# Mutations in a minibinder against a Tsi6 domain-containing protein

The target was a Tsi6 domain-containing protein.

Target sequence: MIKLNNLSTDLKHVTVEYLDIVNYEIARENICGYIFLLSRLSKDAEPTEKMQMESKVQDLIYYRDNLQIEDKDNIQKVLNTLIPEYQAEQNNQTAKKN

Starting binder sequence: MDPKLQKLLEKHWEATANKPGGADNLYRLLAKNVPPTESVFEQMKAFLEEKAKDPKYRRFSERQLRRLERVWEYVKKYQ

Predicted starting complex, target first:
């Protein structure tokens, strides 16, 4: 679970370059996709699993909304960890439906 | 449109359009190869608008247009 206390608190000395802007957009778009996927799956989940998914959706919304473009380390964590997690869940759902 | 930019956009389009992770790869490749100028963004916008006319690529292209606008807003803020 990604927590807010893992976000950087002092970003005023960070230079933002074009590639950083692109990575930030990629990160936010994929967080949005993961939110959408989990929201859709939660509708059909058993009560305990549904509650866990809804909690994660809320955490993802908060993380997306508070992720700063200057926070290069956390943007990289999204690209390297969260996006693969999202892709794995997408693949798992495809395998279940086959 | 600048013929070099057109050729670059077509090259990356063929490699990325409607492929898994393609949208993300398109923007990373372009960010490494072209400067973030207003002229470049206007030409990229025109390229994507033309691609959106093909129903096969309409959803992908429109999604990229919205992303392009967001990227440009940030570029203007941090230039």
């Amino acid at each position: 679970m990604i927590k807010l206390n893992n976000l950087s608190t002092d970003l005023k000395h960070v230079t933002v370059e074009y590639l950083d802007i692109v990575n930030y957009e990629i990160a936010r778009e994929n967080i949005c996709g993961y939110i959408f996927l989990l929201s859709r799956l939660s509708k059909d989940a058993e009560p305990t699993e549904k509650m866990q998914m809804e909690s994660k959706v809320q955490d993802l919304i908060y993380y997306r909304d508070n992720l700063q473009i200057e926070d290069k380390d956390n943007i990289q964590k999204v690209l390297n960890t969260l996006i693969p997690e999202y892709q794995a869940e997408q693949n798992n759902q495809t395998a279940k439906k086959n | 449109m600048d013929p070099k930019l057109q050729k670059l956009l077509e090259k990356h389009w063929e490699a990325t359009a409607n492929k898994p992770g393609g949208a993300d790869n398109l923007y990373r490749l372009l960010a490494k190869n072209v400067p973030p100028t207003e002229s470049v963004f206007e030409q990229m916008k025109a390229f994507l608008e033309e691609k959106a006319k093909d129903p096969k690529y309409r959803r992908f292209s429109e999604r990229q247009l919205r992303r392009l606008e967001r990227v440009w807003e940030y570029v203007k803020k941090y230039q």

All structures and outcomes below were computed, not measured, with each design judged at its predicted interface.

## Trial 1: Arg67 to Tyr

Mutating Arg67 to Tyr, in the binder's fourth helix, put the design far behind the starting binder in the prediction. The arginine had packed against target Glu29 and formed a salt bridge with it. Tyrosine lacks that positive charge, a plausible cause, although the mutant could not be placed reliably enough to compare contacts.

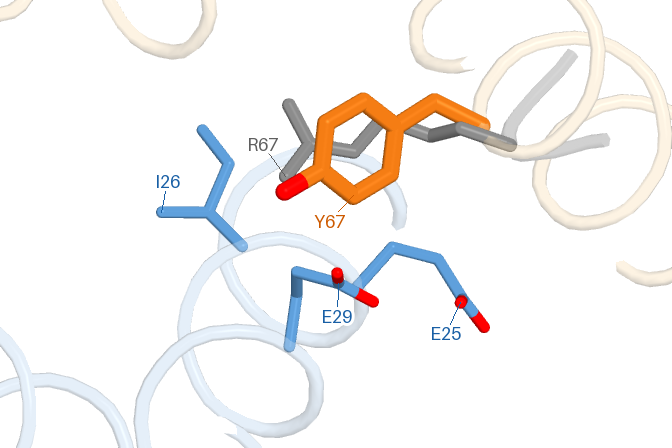
Arg67 to Tyr near target Glu25, Ile26 and Glu29, with the old side chain gray, the new one orange and target residues blue. Only one of the repeated predictions is pictured each time, with dashes for its possible hydrogen bonds; the text goes by what most predictions agree on, which may be fewer bonds.

## Trial 2: Ala15 to Glu and Tyr27 to Met

Ala15 to Glu in helix 1, together with Tyr27 to Met in helix 2, came out ahead and became the running best. Position 15 made no lasting target contact in either form, and methionine only grazed target Val22, as tyrosine had. Binder Arg67 gained packing against target Ile26, suggesting an indirect benefit that could not be assigned to either mutation.

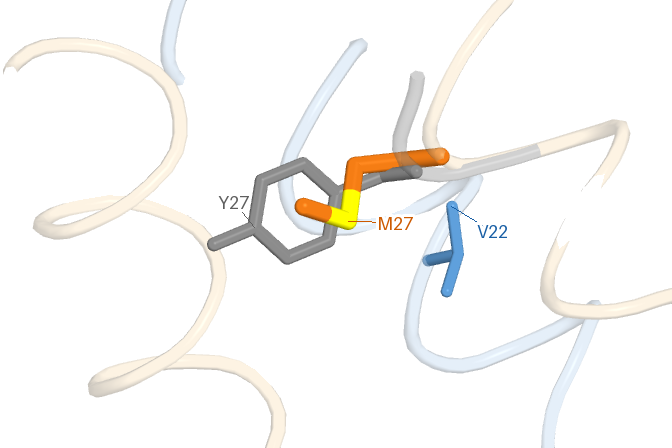
Tyr27 to Met beside target Val22.

## Trial 3: Val75 to Tyr

With Val75 mutated to Tyr in helix 4, the design fell behind the running best. The ring kept valine's contact with target Tyr18 and also reached Ile21. However, binder Phe41 lost its packing on target Tyr18, and binder Arg67 shifted its packing from target Ile26 to Glu29. The added bulk may have disturbed the fit around Tyr18.

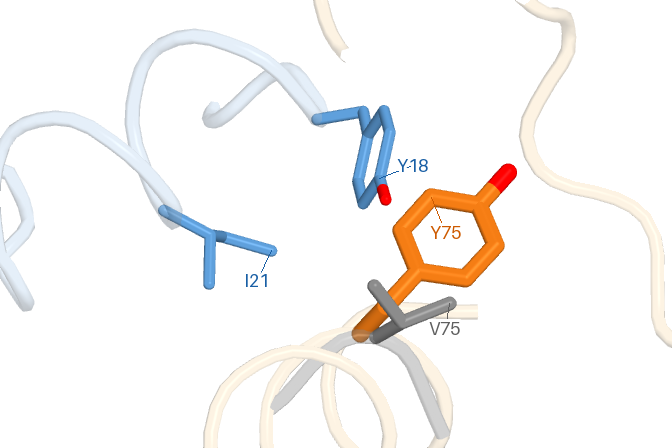
Val75 to Tyr with target Tyr18 and Ile21.

## Trial 4: Lys32 to Arg

Lys32 to Arg, in helix 2, left the prediction about level and was not kept. Both side chains lay against target Leu19, presumably through the hydrocarbon stretch that each carries beneath its charged tip.

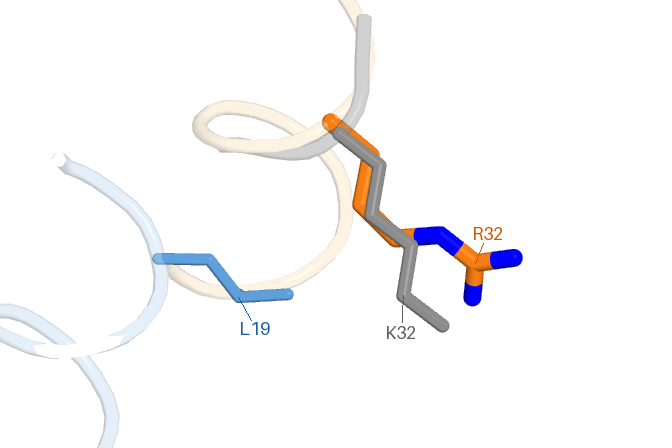
Lys32 to Arg next to target Leu19.

## Trial 5: Met27 to Phe and Val71 to Trp

The pairing of Met27 to Phe with Val71 to Trp finished far behind, and no dependable complex was predicted. Met27 had only brushed target Val22, whereas Val71, in helix 4, had nestled among target Tyr18, Ile21, Val22 and Glu25. Tryptophan may have been too large for that enclosed site, but its effect was not separated from that of Phe27.

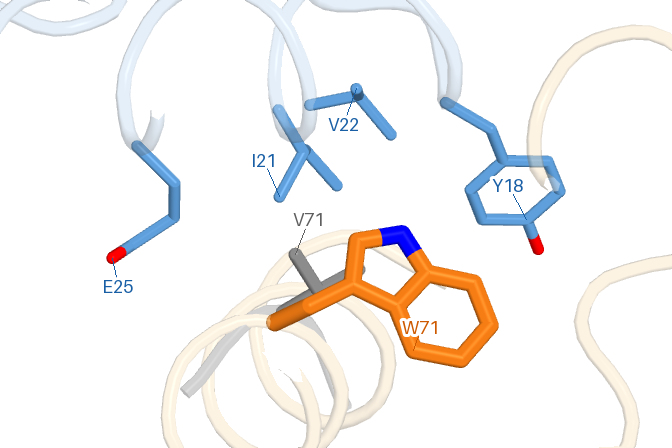
Val71 to Trp among target Tyr18, Ile21, Val22 and Glu25.

## Trial 6: Lys32 to Ala and Tyr78 to Arg

The design carrying Lys32 to Ala and Tyr78 to Arg came out behind. Alanine no longer reached target Leu19. Near the end of helix 4, Tyr78 had packed on target Val16 and Ile69 and hydrogen-bonded to Glu70, and arginine retained only the Val16 contact. Losses at either binder position could have accounted for the result.

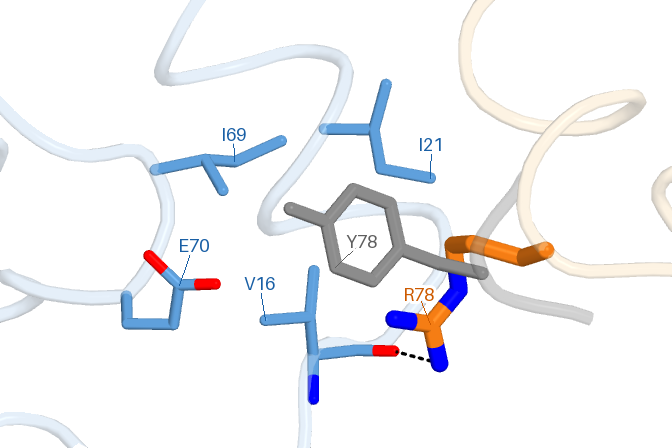
Tyr78 to Arg near target Val16, Ile21, Ile69 and Glu70.

## Trial 7: Ala31 to Leu and Pro36 to Ile

Combining Ala31 to Leu in helix 2 with Pro36 to Ile in the following loop left the design far behind, with its placement on the target uncertain. Ala31 had fitted against target Tyr18, Leu19 and Val22, and Pro36 against Tyr18. Leucine may have crowded this patch, or the loop may have needed proline's rigidity.

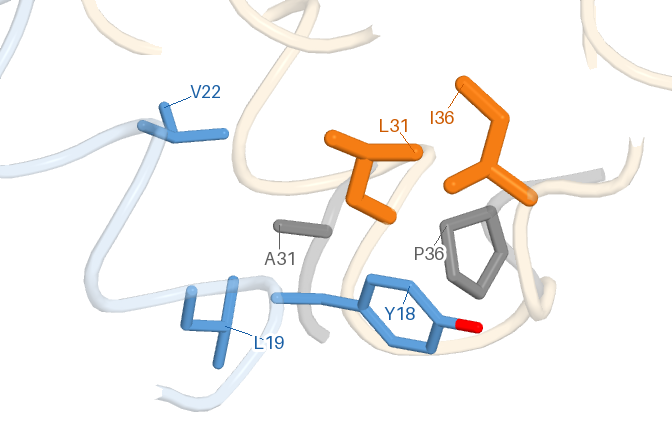
Ala31 to Leu and Pro36 to Ile by target Tyr18, Leu19 and Val22.

## Trial 8: Val71 to Met

Val71 to Met trailed the running best in the prediction. Methionine kept contact with target Ile21, Val22 and Glu25 but not Tyr18. Binder Arg67 traded its salt bridge with target Glu29 for one with Glu25, and its packing moved from Ile26 to those glutamates. Binder Arg70 stopped packing on target Glu25. The long, flexible side chain may have unsettled these neighbouring arginines.

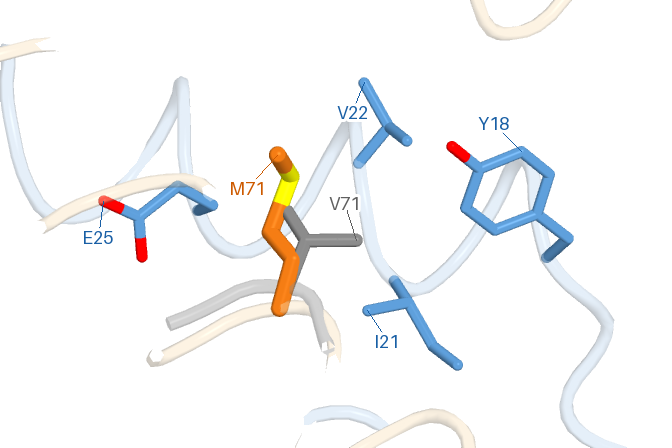
Val71 to Met with target Tyr18, Ile21, Val22 and Glu25.

## Trial 9: Arg70 to Lys

Mutating Arg70 to Lys in helix 4 made little difference, and arginine was retained. Lysine still packed on target Glu25 but lost the salt bridges to Glu25 and Glu29. A positive charge near these acidic residues may have been sufficient without close pairing.

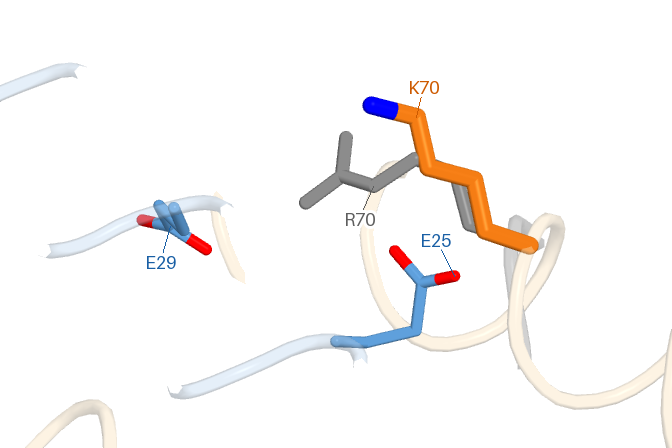
Arg70 to Lys facing target Glu25 and Glu29.

## Trial 10: Asp24 to Asn

Asp24 to Asn, in helix 2, moved the design ahead and was carried forward. Both residues packed on target Ile26 and hydrogen-bonded to Asn30, so the contacts did not explain the gain. One possibility was that the neutral amide preserved the fit while removing a negative charge near target Glu25 and Glu29.

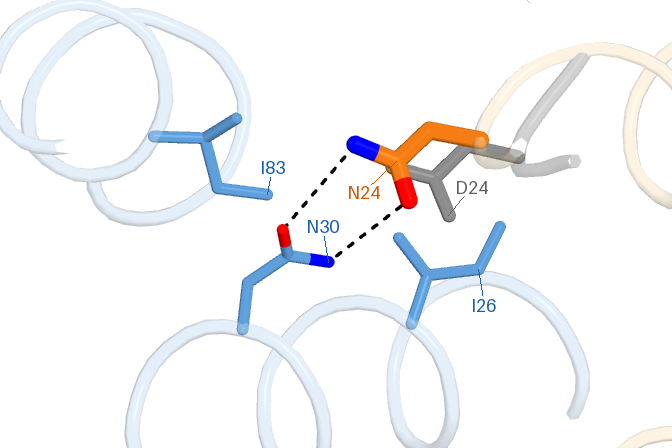
Asp24 to Asn near target Ile26, Asn30 and Ile83.

## Trial 11: Arg28 to His and Tyr74 to Phe

Together, Arg28 to His in helix 2 and Tyr74 to Phe in helix 4 came out far behind. Histidine kept the hydrogen bond to target Asn23 but lost arginine's packing on Ile26. Phenylalanine preserved the ring contacts with target Ile21, Tyr24, Glu25 and Ile69. Elsewhere, binder Val71 lost touch with target Ile21, and binder Tyr78 lost its hydrogen bond to target Glu70. Neither mutation could be singled out.

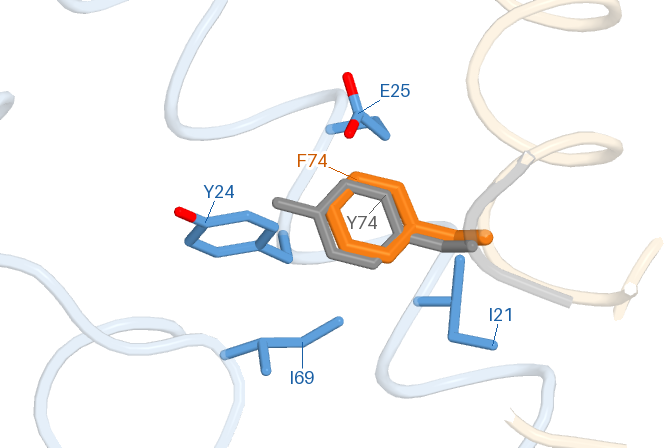
Tyr74 to Phe among target Ile21, Tyr24, Glu25 and Ile69.

## Trial 12: Asn33 to His

The prediction was roughly unchanged by Asn33 to His in helix 2, and the running best stood. Neither side chain engaged the target consistently. Binder Lys32 lost its packing on target Leu19, which suggested that this contact mattered little.

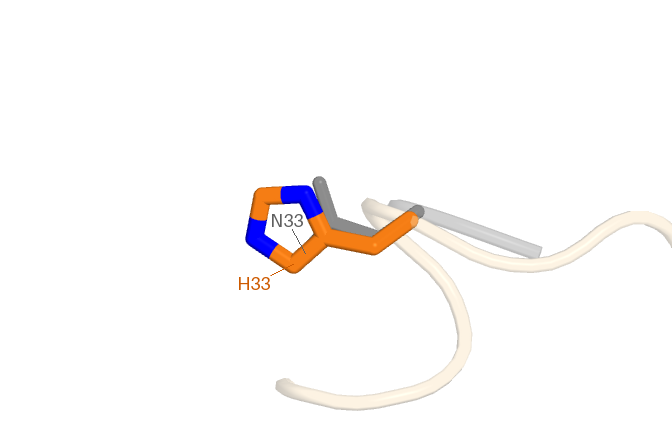
Asn33 to His, with no target residue close enough to be drawn.

## Trial 13: Tyr74 to Leu

Tyr74 to Leu set the design behind the running best. Tyrosine had lain against target Ile21, Tyr24, Glu25 and Ile69, whereas leucine made no persistent contact and the binder docked differently. Since phenylalanine had kept those contacts, a broad aromatic face probably helped to hold this orientation.

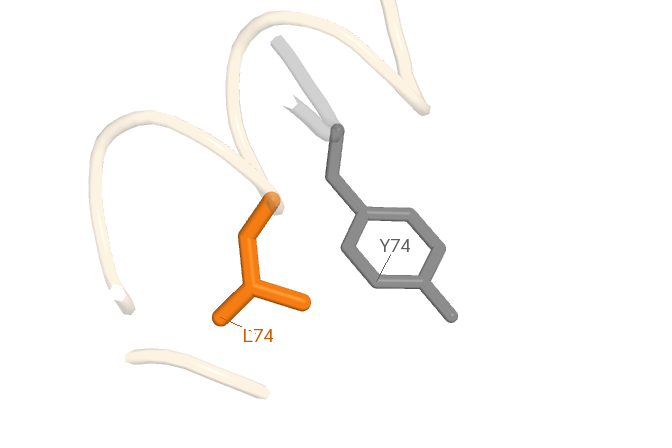
Tyr74 to Leu, with the old binder laid onto the new pose and no target residue near enough to be drawn.

## Trial 14: Arg28 to Gly

Arg28 to Gly came out behind in the prediction. The hydrogen bond to target Asn23 and the packing on Ile26 both disappeared, leaving only glancing contact with Leu19 and Val22. Histidine had also missed Ile26, so arginine's reach appeared useful here. Glycine may additionally have destabilized the helix.

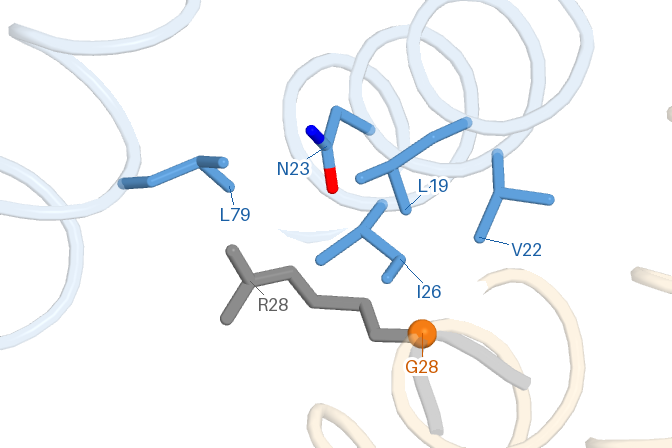
Arg28 to Gly near target Leu19, Val22, Asn23, Ile26 and Leu79.

## Trial 15: Asn24 to His and Ala31 to Arg

Asn24 to His with Ala31 to Arg placed the design far behind. Histidine packed on target Glu29 and Asn30, giving up the Ile26 contact and the hydrogen bond to Asn30. Arg31 still touched target Leu19 and Val22 but left Tyr18, and it hydrogen-bonded to Asn23, while binder Arg28 lost both Asn23 and Ile26. New contacts, including one from the backbone of binder Leu30 to target Tyr18, did not compensate. Either larger side chain may have displaced helix 2.

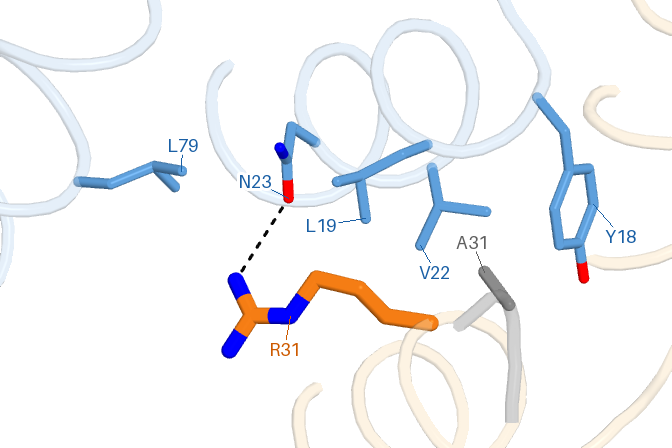
Ala31 to Arg with target Tyr18, Leu19, Val22, Asn23 and Leu79.

## Trial 16: Ala31 to Val and Arg63 to Ala

When Ala31 to Val was paired with Arg63 to Ala in helix 4, the design dropped far behind. Valine kept alanine's contacts with target Tyr18, Leu19 and Val22, although binder Phe41 lost target Tyr18 and binder Arg28 gained target Leu19. Ala63 could supply neither the packing nor the salt bridge that arginine had made with target Glu29. Crowding and the lost charge were both plausible causes.

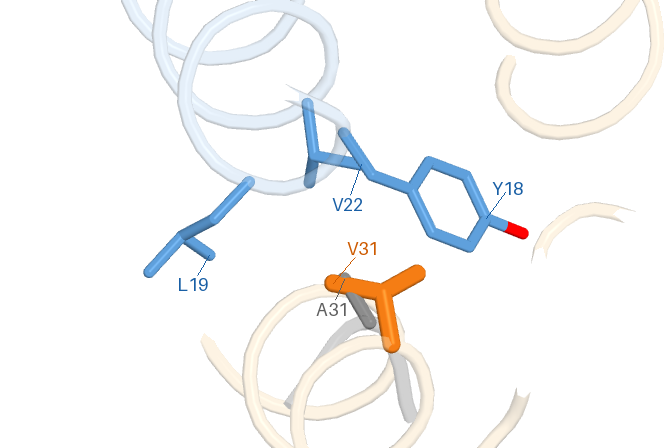
Ala31 to Val against target Tyr18, Leu19 and Val22.

## Trial 17: Val71 to Leu

Val71 to Leu came out ahead and became the running best. Like methionine, leucine packed on target Ile21, Val22 and Glu25 without touching Tyr18. Here, though, binder Arg67 added packing and a salt bridge with target Glu25 while keeping its bridge to Glu29, and binder Gln79 hydrogen-bonded to the backbone of target Val16. Binder Lys32, Arg63 and Tyr74 lost packing on target Leu19, Glu29 and Ile69, respectively. Leucine's branched shape may have filled the site better than shorter valine or flexible methionine.

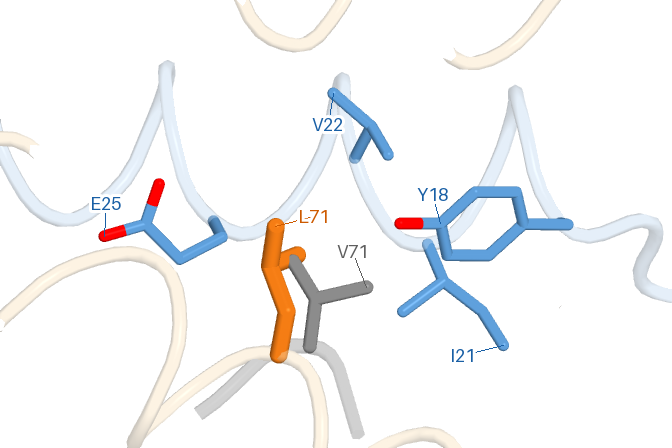
Val71 to Leu among target Tyr18, Ile21, Val22 and Glu25.

## Trial 18: Glu42 to Leu and Leu71 to Val

Glu42 to Leu in helix 3, combined with Leu71 to Val, ended far behind. The binder adopted a different pose, in which Val71 had none of leucine's contacts with target Ile21, Val22 and Glu25. Glu42 had stayed clear of the target, and Leu42 only skimmed target Ile2. Because valine had supported the original pose in the previous running best, the new leucine was the likelier cause of the move, perhaps by creating a competing hydrophobic surface.

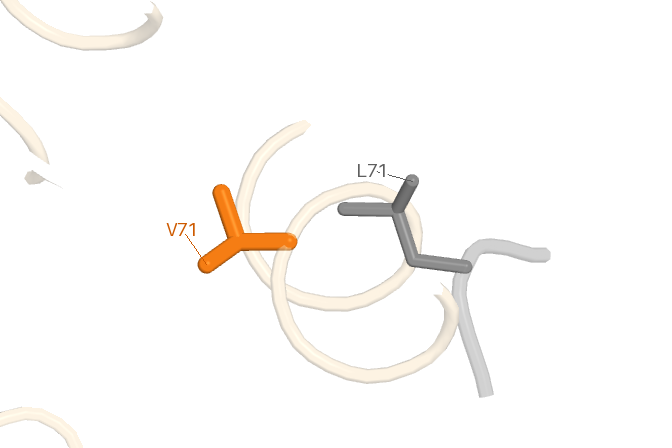
Leu71 to Val, with the old binder laid onto the new pose and no target residue within drawing range.

## The final design

The best design overall came from trial 17 and carried Ala15 to Glu, Asp24 to Asn, Tyr27 to Met and Val71 to Leu. It came out far ahead of the starting binder, and its interface was predicted with confidence.

Final binder sequence: MDPKLQKLLEKHWEETANKPGGANNLMRLLAKNVPPTESVFEQMKAFLEEKAKDPKYRRFSERQLRRLERLWEYVKKYQ

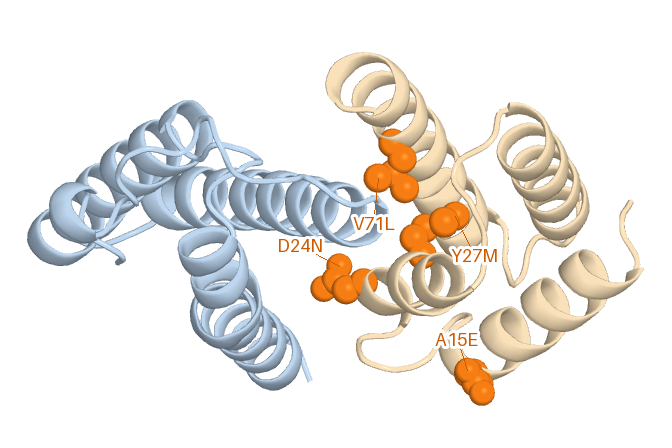
The final complex, with the target pale blue, the binder pale orange and the side chains that differ from the start as orange spheres.

## What the predictions favored

Binder helices 2 and 4 carried most of the interface. Against target Ile21, Val22 and Glu25, the predictions favored leucine at binder position 71, with an aromatic residue at 74 covering target Ile21, Tyr24 and Glu25. Around target Tyr18, they favored retaining binder Ala31, Pro36, Phe41 and Val75. Every design that enlarged position 31 or 75 fell behind, although position 31 was never changed alone.

Opposite target Glu25 and Glu29, the predictions favored positive side chains at binder positions 63, 67 and 70. The evidence was clearest for Arg67, and lysine served about equally well at 70. On helix 2, neutral Asn24 suited target Ile26 and Asn30, while the long Arg28 spanned target Asn23 and Ile26. At the edge, binder Tyr78 rested on target Ile69, and binder positions 32 and 33 tolerated the single mutations tried.

The predictions argued against bulk around target Tyr18, methionine at binder position 71, loss of the ring at 74, shortening of Arg28 and loss of positive charge opposite the target's glutamates. More tentatively, they also disfavored a hydrophobic residue at binder position 42.